Reading a tryptophan-centered site: nanobody mutants against a Rieske domain

A tryptophan set in a loop is the most distinctive feature of this site on the target, a Rieske domain-containing protein from unclassified Euryarchaeota. Rieske domains typically hold an iron-sulfur cluster. Every structure and outcome here is computed; nothing was measured in an assay.

Target sequence: MAFTKAIPTADVPEGGVASATVNDRLIAILNRGGTFYALDGVCPHEGGPLGEGTIEGDELVCPWHEGRFRLESGEASPDTDWVRDIPSFPVKVEGGCVWVDL

Starting nanobody sequence: QVQLVESGGGLVQAGGSLRLSCAASGFTLSDYPNHWYRQAPGKEREWVAAITSGEGETHYADSVKGRFTISRDNAKNTVYLQMNSLKPEDTAVYYCNVVVFTDSGEVYFYWGQGTQVTVSA

The two are predicted to dock like this:
């Protein structure tokens, strides 16, 4: 499809996670080491807001029941078998903003 | 036809209270997670509170914990946000959100049109 503006880069500081609404879909935007990633914004377990989660190593951790998803792919950790994989989305940085291809 | 309609917003002085309502039609709120989000001018939507399906766990953002209470009246198919000790920083449009997960793994987001809350100093 096409890239849509999601959130200013300043709103996702290093090591941070934020939520963006892109075409009425919630997207979690992550910054690790100056590289931005985009995953689906809700945890498949009970709808936990992944934009409120934390980065631990190479994983996004849901704030409610600690489901874990790889930053790059959205693949669920085998250690958290109550969650399934979530979609990941291509990103680019342009004009001081993160853009996402849904 | 799913519909979410927020109400109860308004202008209030700091320290005051408001109760927001979100009435749903076309589906049963208690089958799905329900959220309140808010959006201040020039900012992204910010998660505020949630109540899960069924009998419902409640969850709150740190910024509102102890001041806001989410609840659901299943007979009225309505979710509420009781907002106490309001601060100017709480000024935003408040949105009701329902997340629907299908058996096939699809995720649908339903949003109301929002209700404005303005807290004056």
């Amino acid at each position: 499809m096409a890239f849509t503006k999601a959130i200013p880069t300043a709103d996702v500081p290093e090591g941070g996670v934020a939520s963006a609404t892109v075409n009425d879909r919630l997207i979690a935007i992550l910054n690790r080491g100056g590289t931005f990633y985009a995953l689906d914004g809700v945890c498949p377990h009970e709808g936990g807001p992944l934009g409120e989660g934390t980065i631990e190593g190479d994983e996004l951790v849901c704030p409610w029941h600690e489901g874990r998803f790889r930053l790059e792919s959205g693949e669920a950790s085998p250690d958290t078998d109550w969650v399934r994989d979530i979609p990941s989305f291509p990103v680019k940085v342009e004009g001081g903003c993160v853009w996402v291809d849904l | 036809q799913v519909q979410l309609v927020e109400s109860g917003g308004g202008l209030v002085q700091a320290g005051g209270s408001l109760r927001l309502s979100c009435a749903a039609s076309g589906f049963t709120l208690s089958d799905y997670p329900n959220h309140w989000y808010r959006q201040a001018p020039g900012k992204e939507r910010e998660w505020v509170a949630a109540i899960t399906s069924g009998e419902g766990e409640t969850h709150y953002a740190d910024s509102v914990k102890g001041r806001f209470t989410i609840s659901r009246d299943n007979a009225k198919n309505t979710v509420y946000l009781q907002m106490n000790s309001l601060k100017p920083e709480d000024t935003a449009v408040y949105y009701c959100n329902v997340v629907v997960f299908t058996d096939s793994g699809e995720v649908y987001f339903y949003w109301g049109q929002g209700t404005q809350v303005t807290v004056s100093a």

Numbering runs sequentially along each chain, so nanobody positions may differ from standard antibody schemes. The tryptophan is the target's W64. In the starting model the binder's H35, W47, A50, T52 and H59 gather against it, with H35 also hydrogen-bonding to the backbone of G47. Nearby, binder E57 hydrogen-bonds to target H65 while sitting close to the like-charged E46. Across the site, the binder's CDR3 covers V42, P44, R25 and L26 of the target, and its framework W111 reaches D24 and L26. Each mutant below starts from the running best, meaning the best design found so far. Try to guess each answer before reading it.

1. What happens when S30R in CDR1 is combined with V99P and F101W in CDR3?
Prediction: predicted affinity is higher, and all three mutations carry forward. Position 30 has no steady target contact before or after. V99 rests on the target's V42, while P99 only grazes it. F101 covers V42, P44 and G47; W101 keeps the first two and gives up G47. The modelled contacts shrink, so they don't explain the gain, and the three mutations can't be separated.

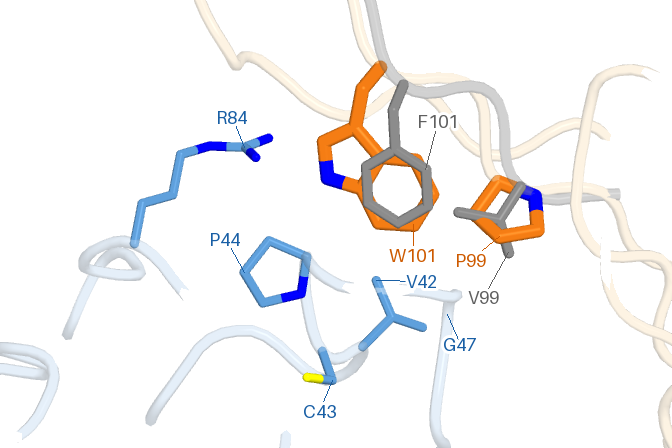
The mutations V99P and F101W near target residues V42, C43, P44, G47 and R84, with the old side chains in gray, the new ones in orange and the target in blue. Only one of the repeated predictions is pictured each time, with dashes for its possible hydrogen bonds; only those that persist from model to model count as bonds in the text.

2. Does W101F, paired with G105R elsewhere in CDR3, change the picture?
Prediction: predicted affinity is lower, so the running best keeps W101 and G105. F101 touches V42, C43, P44 and G47, more target residues than W101 does. At 105, glycine has only a slight contact with target R84, and arginine has slight contacts with R84 and D85. One possible reason is that R105 puts a positive charge near the positive R84, though D85 could offset it.

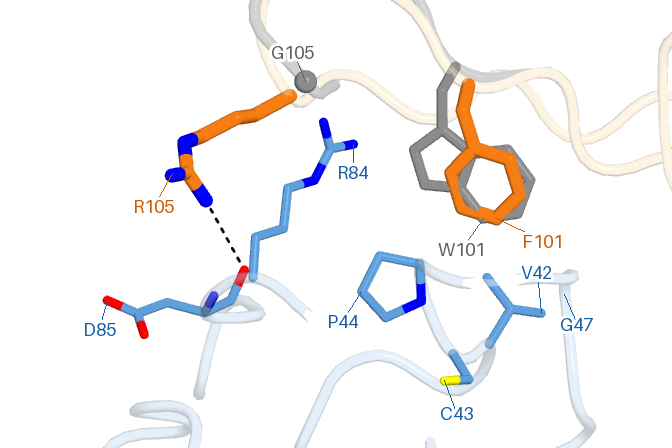
The mutations W101F and G105R near target residues V42, C43, P44, G47, R84 and D85.

3. How does CDR3 respond to D103S, E106M and F109S together?
Prediction: this mutant has higher predicted affinity and becomes the running best, with all three mutations kept. Position 103 touches nothing steadily in either version, and M106 gains a slight contact with target R25. F109 lies against R25, L26 and V42, whereas S109 only brushes D24 and L26. Meanwhile the binder's P99 and V107 both settle on V42. Perhaps this new nonpolar contact makes up for the lost phenylalanine, but the model doesn't show which mutation matters.

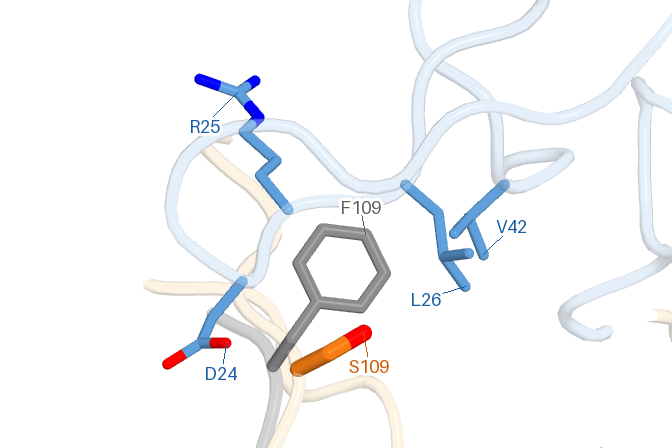
The mutation F109S near target residues D24, R25, L26 and V42.

4. What do Y32K and P33V do in CDR1?
Prediction: predicted affinity rises again, and both mutations join the running best. Residue 32 has no steady target contact as tyrosine or as lysine. P33 sits against the target's G47, while V33 turns to W64. A nonpolar valine beside a large aromatic ring is a plausible source of the gain, although Y32K came along with it.

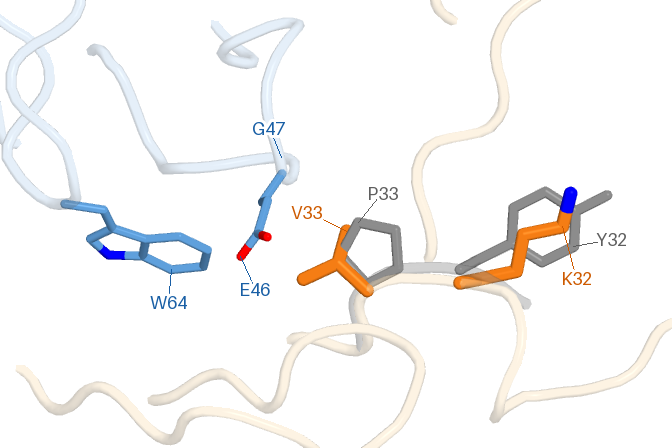
The mutations P33V and Y32K near target residues E46, G47 and W64.

5. What if positions 33 and 101 return to their starting residues, through V33P and W101F?
Prediction: the computed affinity is far lower, and V33 and W101 stay. P33 leaves W64 and contacts E46 and G47. F101 keeps P44, loses V42 and meets R84. The binder's Y108 also loses its contact with target R25. Losing nonpolar contact with W64 and V42 may account for part of the drop, but the two mutations were made together.

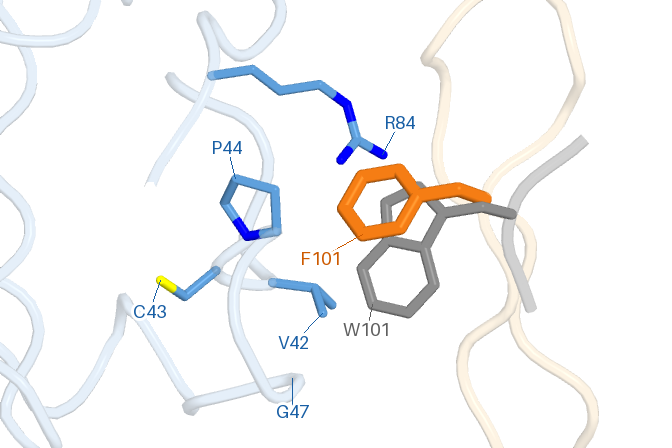
The mutation W101F near target residues V42, C43, P44, G47 and R84.

6. Can larger side chains fill the site, using V33I in CDR1 with V107L and S109Y in CDR3?
Prediction: predicted affinity is much lower, and the running best is unchanged. I33 keeps W64 and adds E46 and G47. L107 preserves V107's contacts, namely its backbone hydrogen bond to R25 and its cover of V42. S109 has only slight contacts, while Y109 reaches R25, L26 and V42 and hydrogen-bonds to the backbone of L26. Against these gains, Y108 loses R25 and W111 loses its packing against D24. The added bulk may be displacing these neighbors.

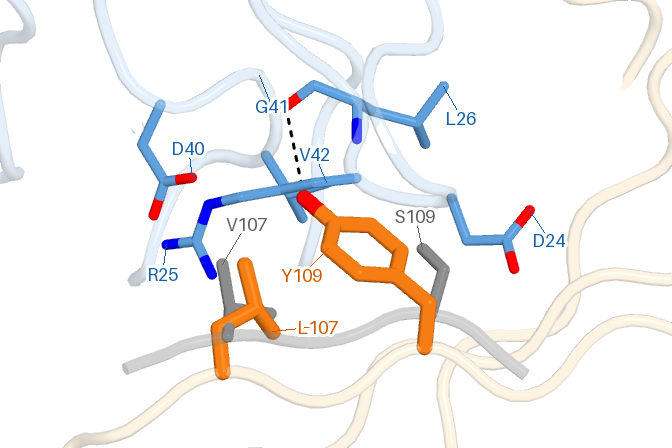
The mutations S109Y and V107L near target residues D24, R25, L26, D40, G41 and V42.

7. What follows from E57S in CDR2 together with P99L in CDR3?
Prediction: a large drop in predicted affinity, so E57 and P99 remain. S57 has no steady target contact, which removes E57's hydrogen bond to H65 along with its like-charge closeness to E46. L99 holds V42 and adds G47, and the backbone of G105 gains a hydrogen bond to R84. Yet V33 loses W64, V107 loses its backbone bond to R25, and Y108 loses R25. The lost polar link to H65 may contribute, but P99L could equally be involved.

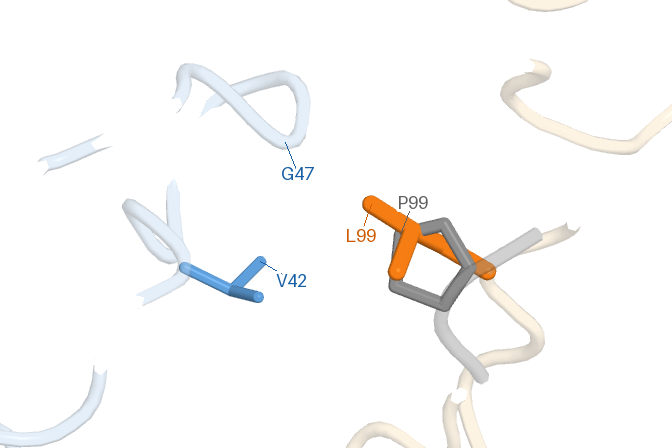
The mutation P99L near target residues V42 and G47.

8. How do H35Y, A50V and P99F, spread over the three CDRs, fare as a set?
Prediction: predicted affinity is far lower, and none of the three is kept. In the running best, H35 hydrogen-bonds to the backbone of G47 and lies against W64, A50 also meets W64, and P99 covers V42. The mutant can't be placed reliably on the target, so its new contacts can't be read. All three replacements are larger, and lack of room is a possible cause.

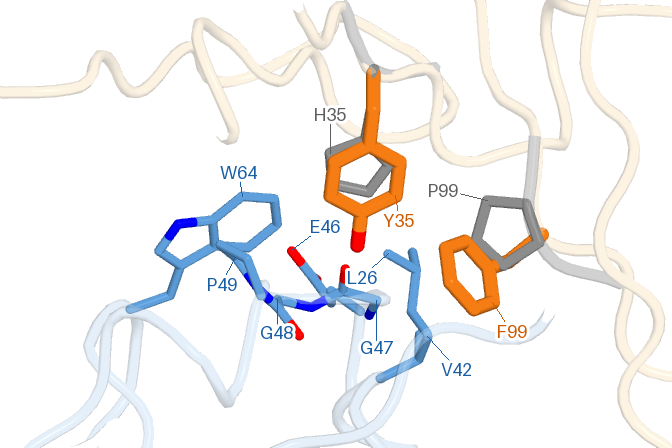
The mutations H35Y and P99F, laid onto the earlier design's pose, near target residues L26, V42, E46, G47, G48, P49 and W64.

9. Is there room for A50L in CDR2, alongside Y108N in CDR3?
Prediction: the modelled affinity falls sharply, leaving the running best in place. Small A50 sits against W64, and Y108 lies on R25. No dependable placement emerges for the mutant, so neither replacement has contacts to interpret. Leucine's greater size may be a problem beside W64, but losing the tyrosine could matter as much.

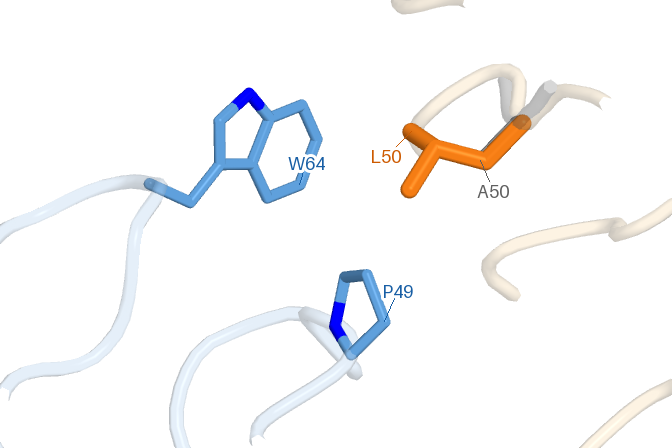
The mutation A50L near target residues P49 and W64.

10. Would three tyrosines suit CDR3, through N97Y, P99Y and W101Y?
Prediction: predicted affinity is much lower, and the original trio stays. Y97 firms up a slight contact with L26, and Y99 still covers V42. Y101 keeps P44 but exchanges V42 for R84. Elsewhere, V107 loses both its backbone hydrogen bond to R25 and its contact with V42, and Y108 loses R25. Three bulky rings may be too much for this loop to hold its arrangement.

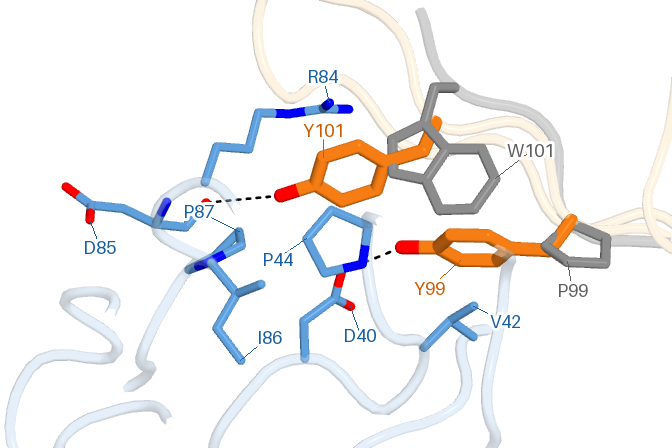
The mutations W101Y and P99Y near target residues D40, V42, P44, R84, D85, I86 and P87.

11. What does W101F do when its partner is S109A, also in CDR3?
Prediction: another large fall in predicted affinity, with W101 and S109 retained. F101 contacts V42, C43, P44 and G47, again more residues than tryptophan touches. A109 keeps a slight contact with D24 but not with L26, and Y108 loses R25. The missing Y108 contact may contribute; the contacts at 101 alone would not suggest so large a fall.

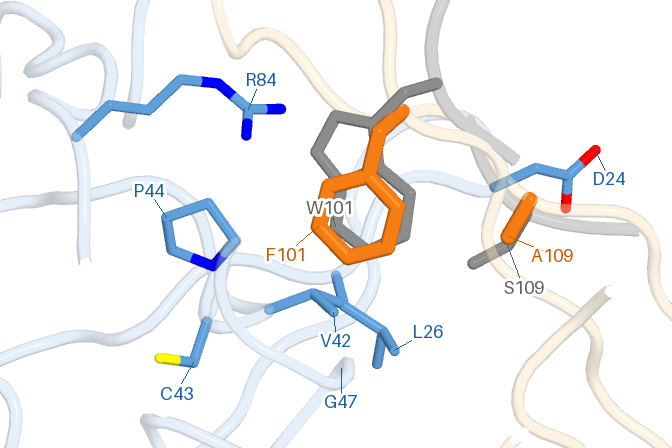
The mutations W101F and S109A near target residues D24, L26, V42, C43, P44, G47 and R84.

12. How does V107Y, Y108D and S109T, a run of three CDR3 neighbors, perform?
Prediction: predicted affinity is lower, though not drastically, and the running best stands. V107 has a backbone hydrogen bond to R25 and covers V42; Y107 instead contacts R25, D40 and V42 and hydrogen-bonds to D40. D108 has no steady contact, so Y108's hold on R25 is gone. T109 only grazes D24. Losing the large aromatic side chain at 108 may outweigh what Y107 gains.

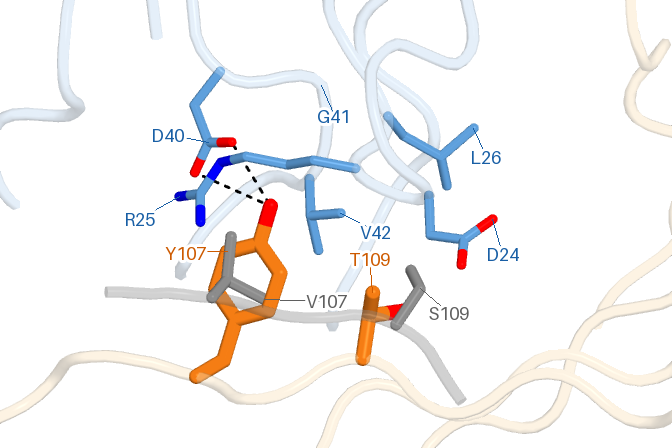
The mutations V107Y and S109T near target residues D24, R25, L26, D40, G41 and V42.

13. Does S109Y behave differently when paired with H59L in CDR2?
Prediction: predicted affinity is far lower, so H59 and S109 are kept. L59 stays on W64, as H59 did. Y109 again covers R25, L26 and V42 and hydrogen-bonds to the backbone of L26. But T52 loses W64 and Y108 loses R25. Y109 may be crowding Y108 away from R25, while the part played by H59L is unclear.

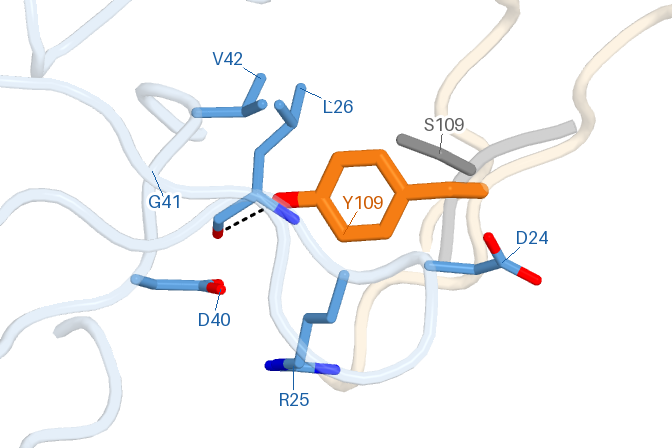
The mutation S109Y near target residues D24, R25, L26, D40, G41 and V42.

14. What comes of H59I in CDR2 with M106Y in CDR3?
Prediction: computed affinity drops by a large margin, and neither mutation is adopted. I59 still meets W64, and Y106 turns M106's slight contact with R25 into a fuller one. The losses are E57's hydrogen bond to H65 and Y108's contact with R25. Possibly one bulky aromatic at R25 simply replaces another, bringing little net gain.

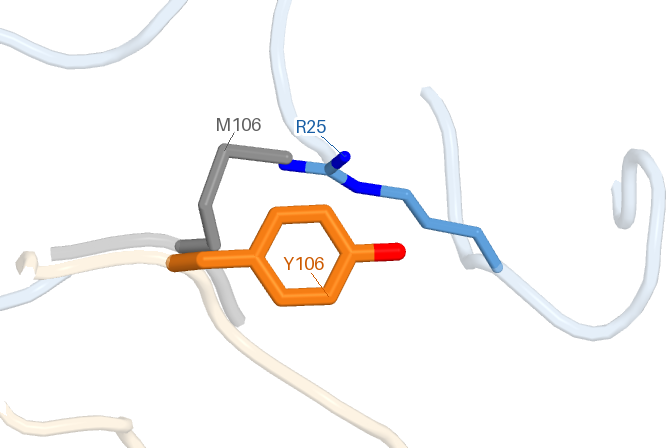
The mutation M106Y near target residue R25.

15. Can the site take two acids in CDR2, A50E and T52E, with V107N in CDR3?
Prediction: predicted affinity is far lower, and the running best is untouched. A50 and T52 both rest against W64, while V107 covers V42 and bonds through its backbone to R25. The mutant has no trustworthy placement, so its contacts are unknown. New negative charges near the target's E46 would be expected to repel it.

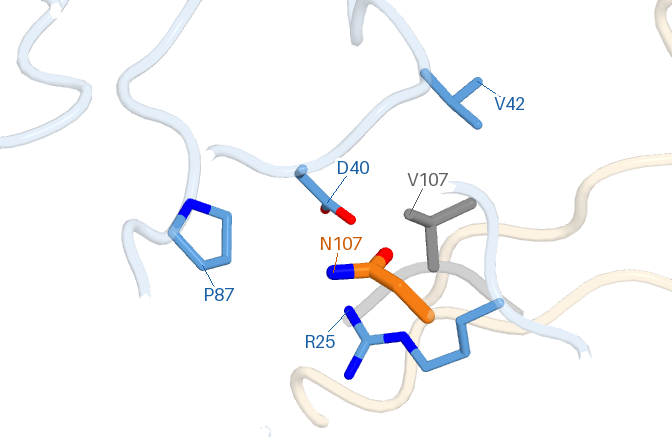
The mutation V107N, laid onto the earlier design's pose, near target residues R25, D40, V42 and P87.

16. Does W64 welcome more tryptophan, through V33W and A50W, with V107Q in CDR3?
Prediction: a much lower predicted affinity, with all three original residues kept. V33 and A50 both lie on W64, and V107 serves V42 and R25 as before. Again the model finds no reliable placement to compare. Two very large side chains may simply not fit where valine and alanine do.

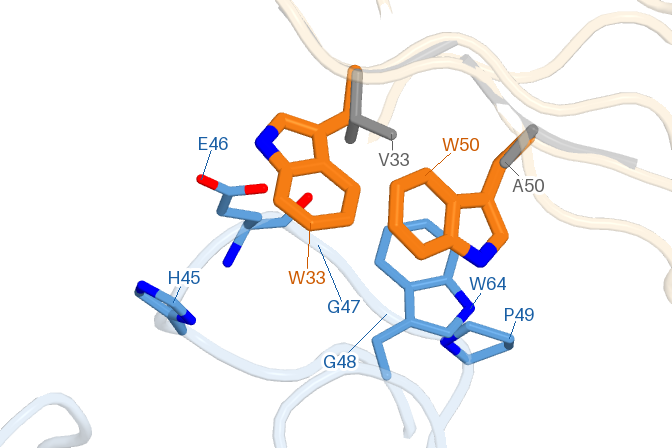
The mutations V33W and A50W, laid onto the earlier design's pose, near target residues H45, E46, G47, G48, P49 and W64.

17. How do V33L in CDR1 and the charged pair N97R and P99D in CDR3 work together?
Prediction: predicted affinity is far lower, and none is carried forward. V33 meets W64, N97 lightly touches L26, and P99 covers V42. The mutant's position on the target is too uncertain to assign contacts. A charged aspartate is a poor match for nonpolar V42, which may be one cause among three.

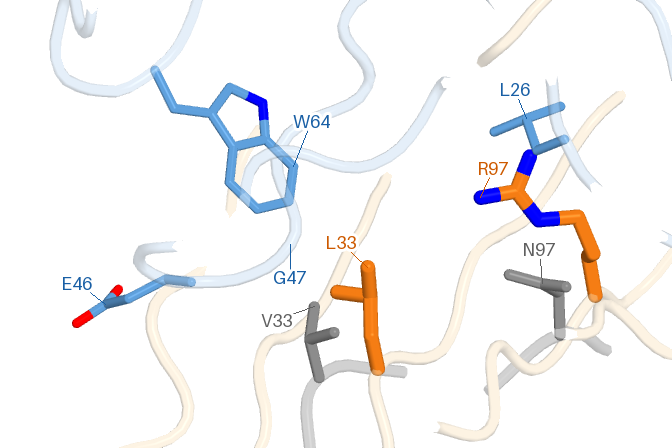
The mutations V33L and N97R near target residues L26, E46, G47 and W64.

18. Could T52N in CDR2 and W101E in CDR3 profit from polar contacts?
Prediction: predicted affinity is much lower, and T52 and W101 stay. N52 keeps W64 and adds a hydrogen bond to E46. E101 forms a salt bridge with R84 but gives up V42 and P44, and E57 loses its hydrogen bond to H65. The salt bridge may not repay the lost nonpolar contact.

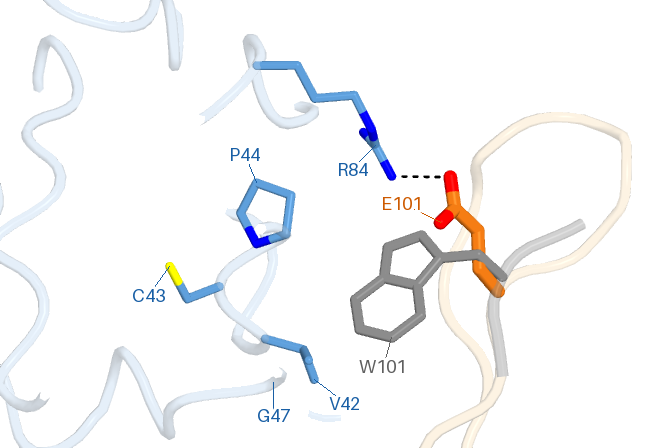
The mutation W101E near target residues V42, C43, P44, G47 and R84.

The overall best is therefore the mutant from paragraph 4, carrying S30R, Y32K, P33V, V99P, F101W, D103S, E106M and F109S. Its predicted affinity is far higher than the starting design's, and its modelled interface is confident.

Final nanobody sequence: QVQLVESGGGLVQAGGSLRLSCAASGFTLRDKVNHWYRQAPGKEREWVAAITSGEGETHYADSVKGRFTISRDNAKNTVYLQMNSLKPEDTAVYYCNVPVWTSSGMVYSYWGQGTQVTVSA

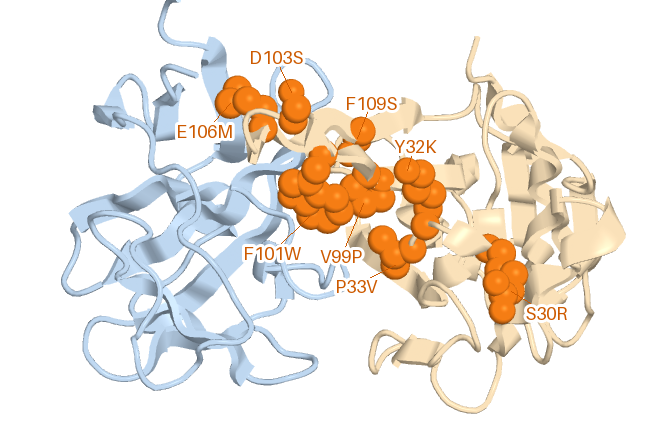
The whole final complex, with the target in pale blue, the binder in pale orange and the side chains that differ from the start as orange spheres.

What does this target want from a binder? The predictions favor a compact, mostly nonpolar surface around W64. Valine at 33 and alanine at 50 suit it; every larger replacement tried at either position came with a large loss, though always alongside other mutations. H35 adds a hydrogen bond to the backbone of G47, and E57 one to H65, so both look worth keeping, each having been changed only once and in company.

In CDR3, the predictions favor tryptophan at 101 against V42 and P44, and proline at 99 beside V42. Phenylalanine, tyrosine and glutamate at 101 all appeared in weaker mutants, even when they touched more residues or formed a salt bridge. V107 and Y108 together serve V42 and R25, and Y108's contact with R25 disappears in many of the weaker models. Small S109 seems to leave that arrangement intact, whereas tyrosine there twice accompanied its loss.

What to avoid, as far as these predictions go, is bulk at 33, 50 or 109, acids near E46, and charge in place of the nonpolar contacts on V42. Since no mutation was tested alone, these are leanings rather than rules. The broader lesson is that counting new contacts is not enough: check which existing ones a mutation displaces.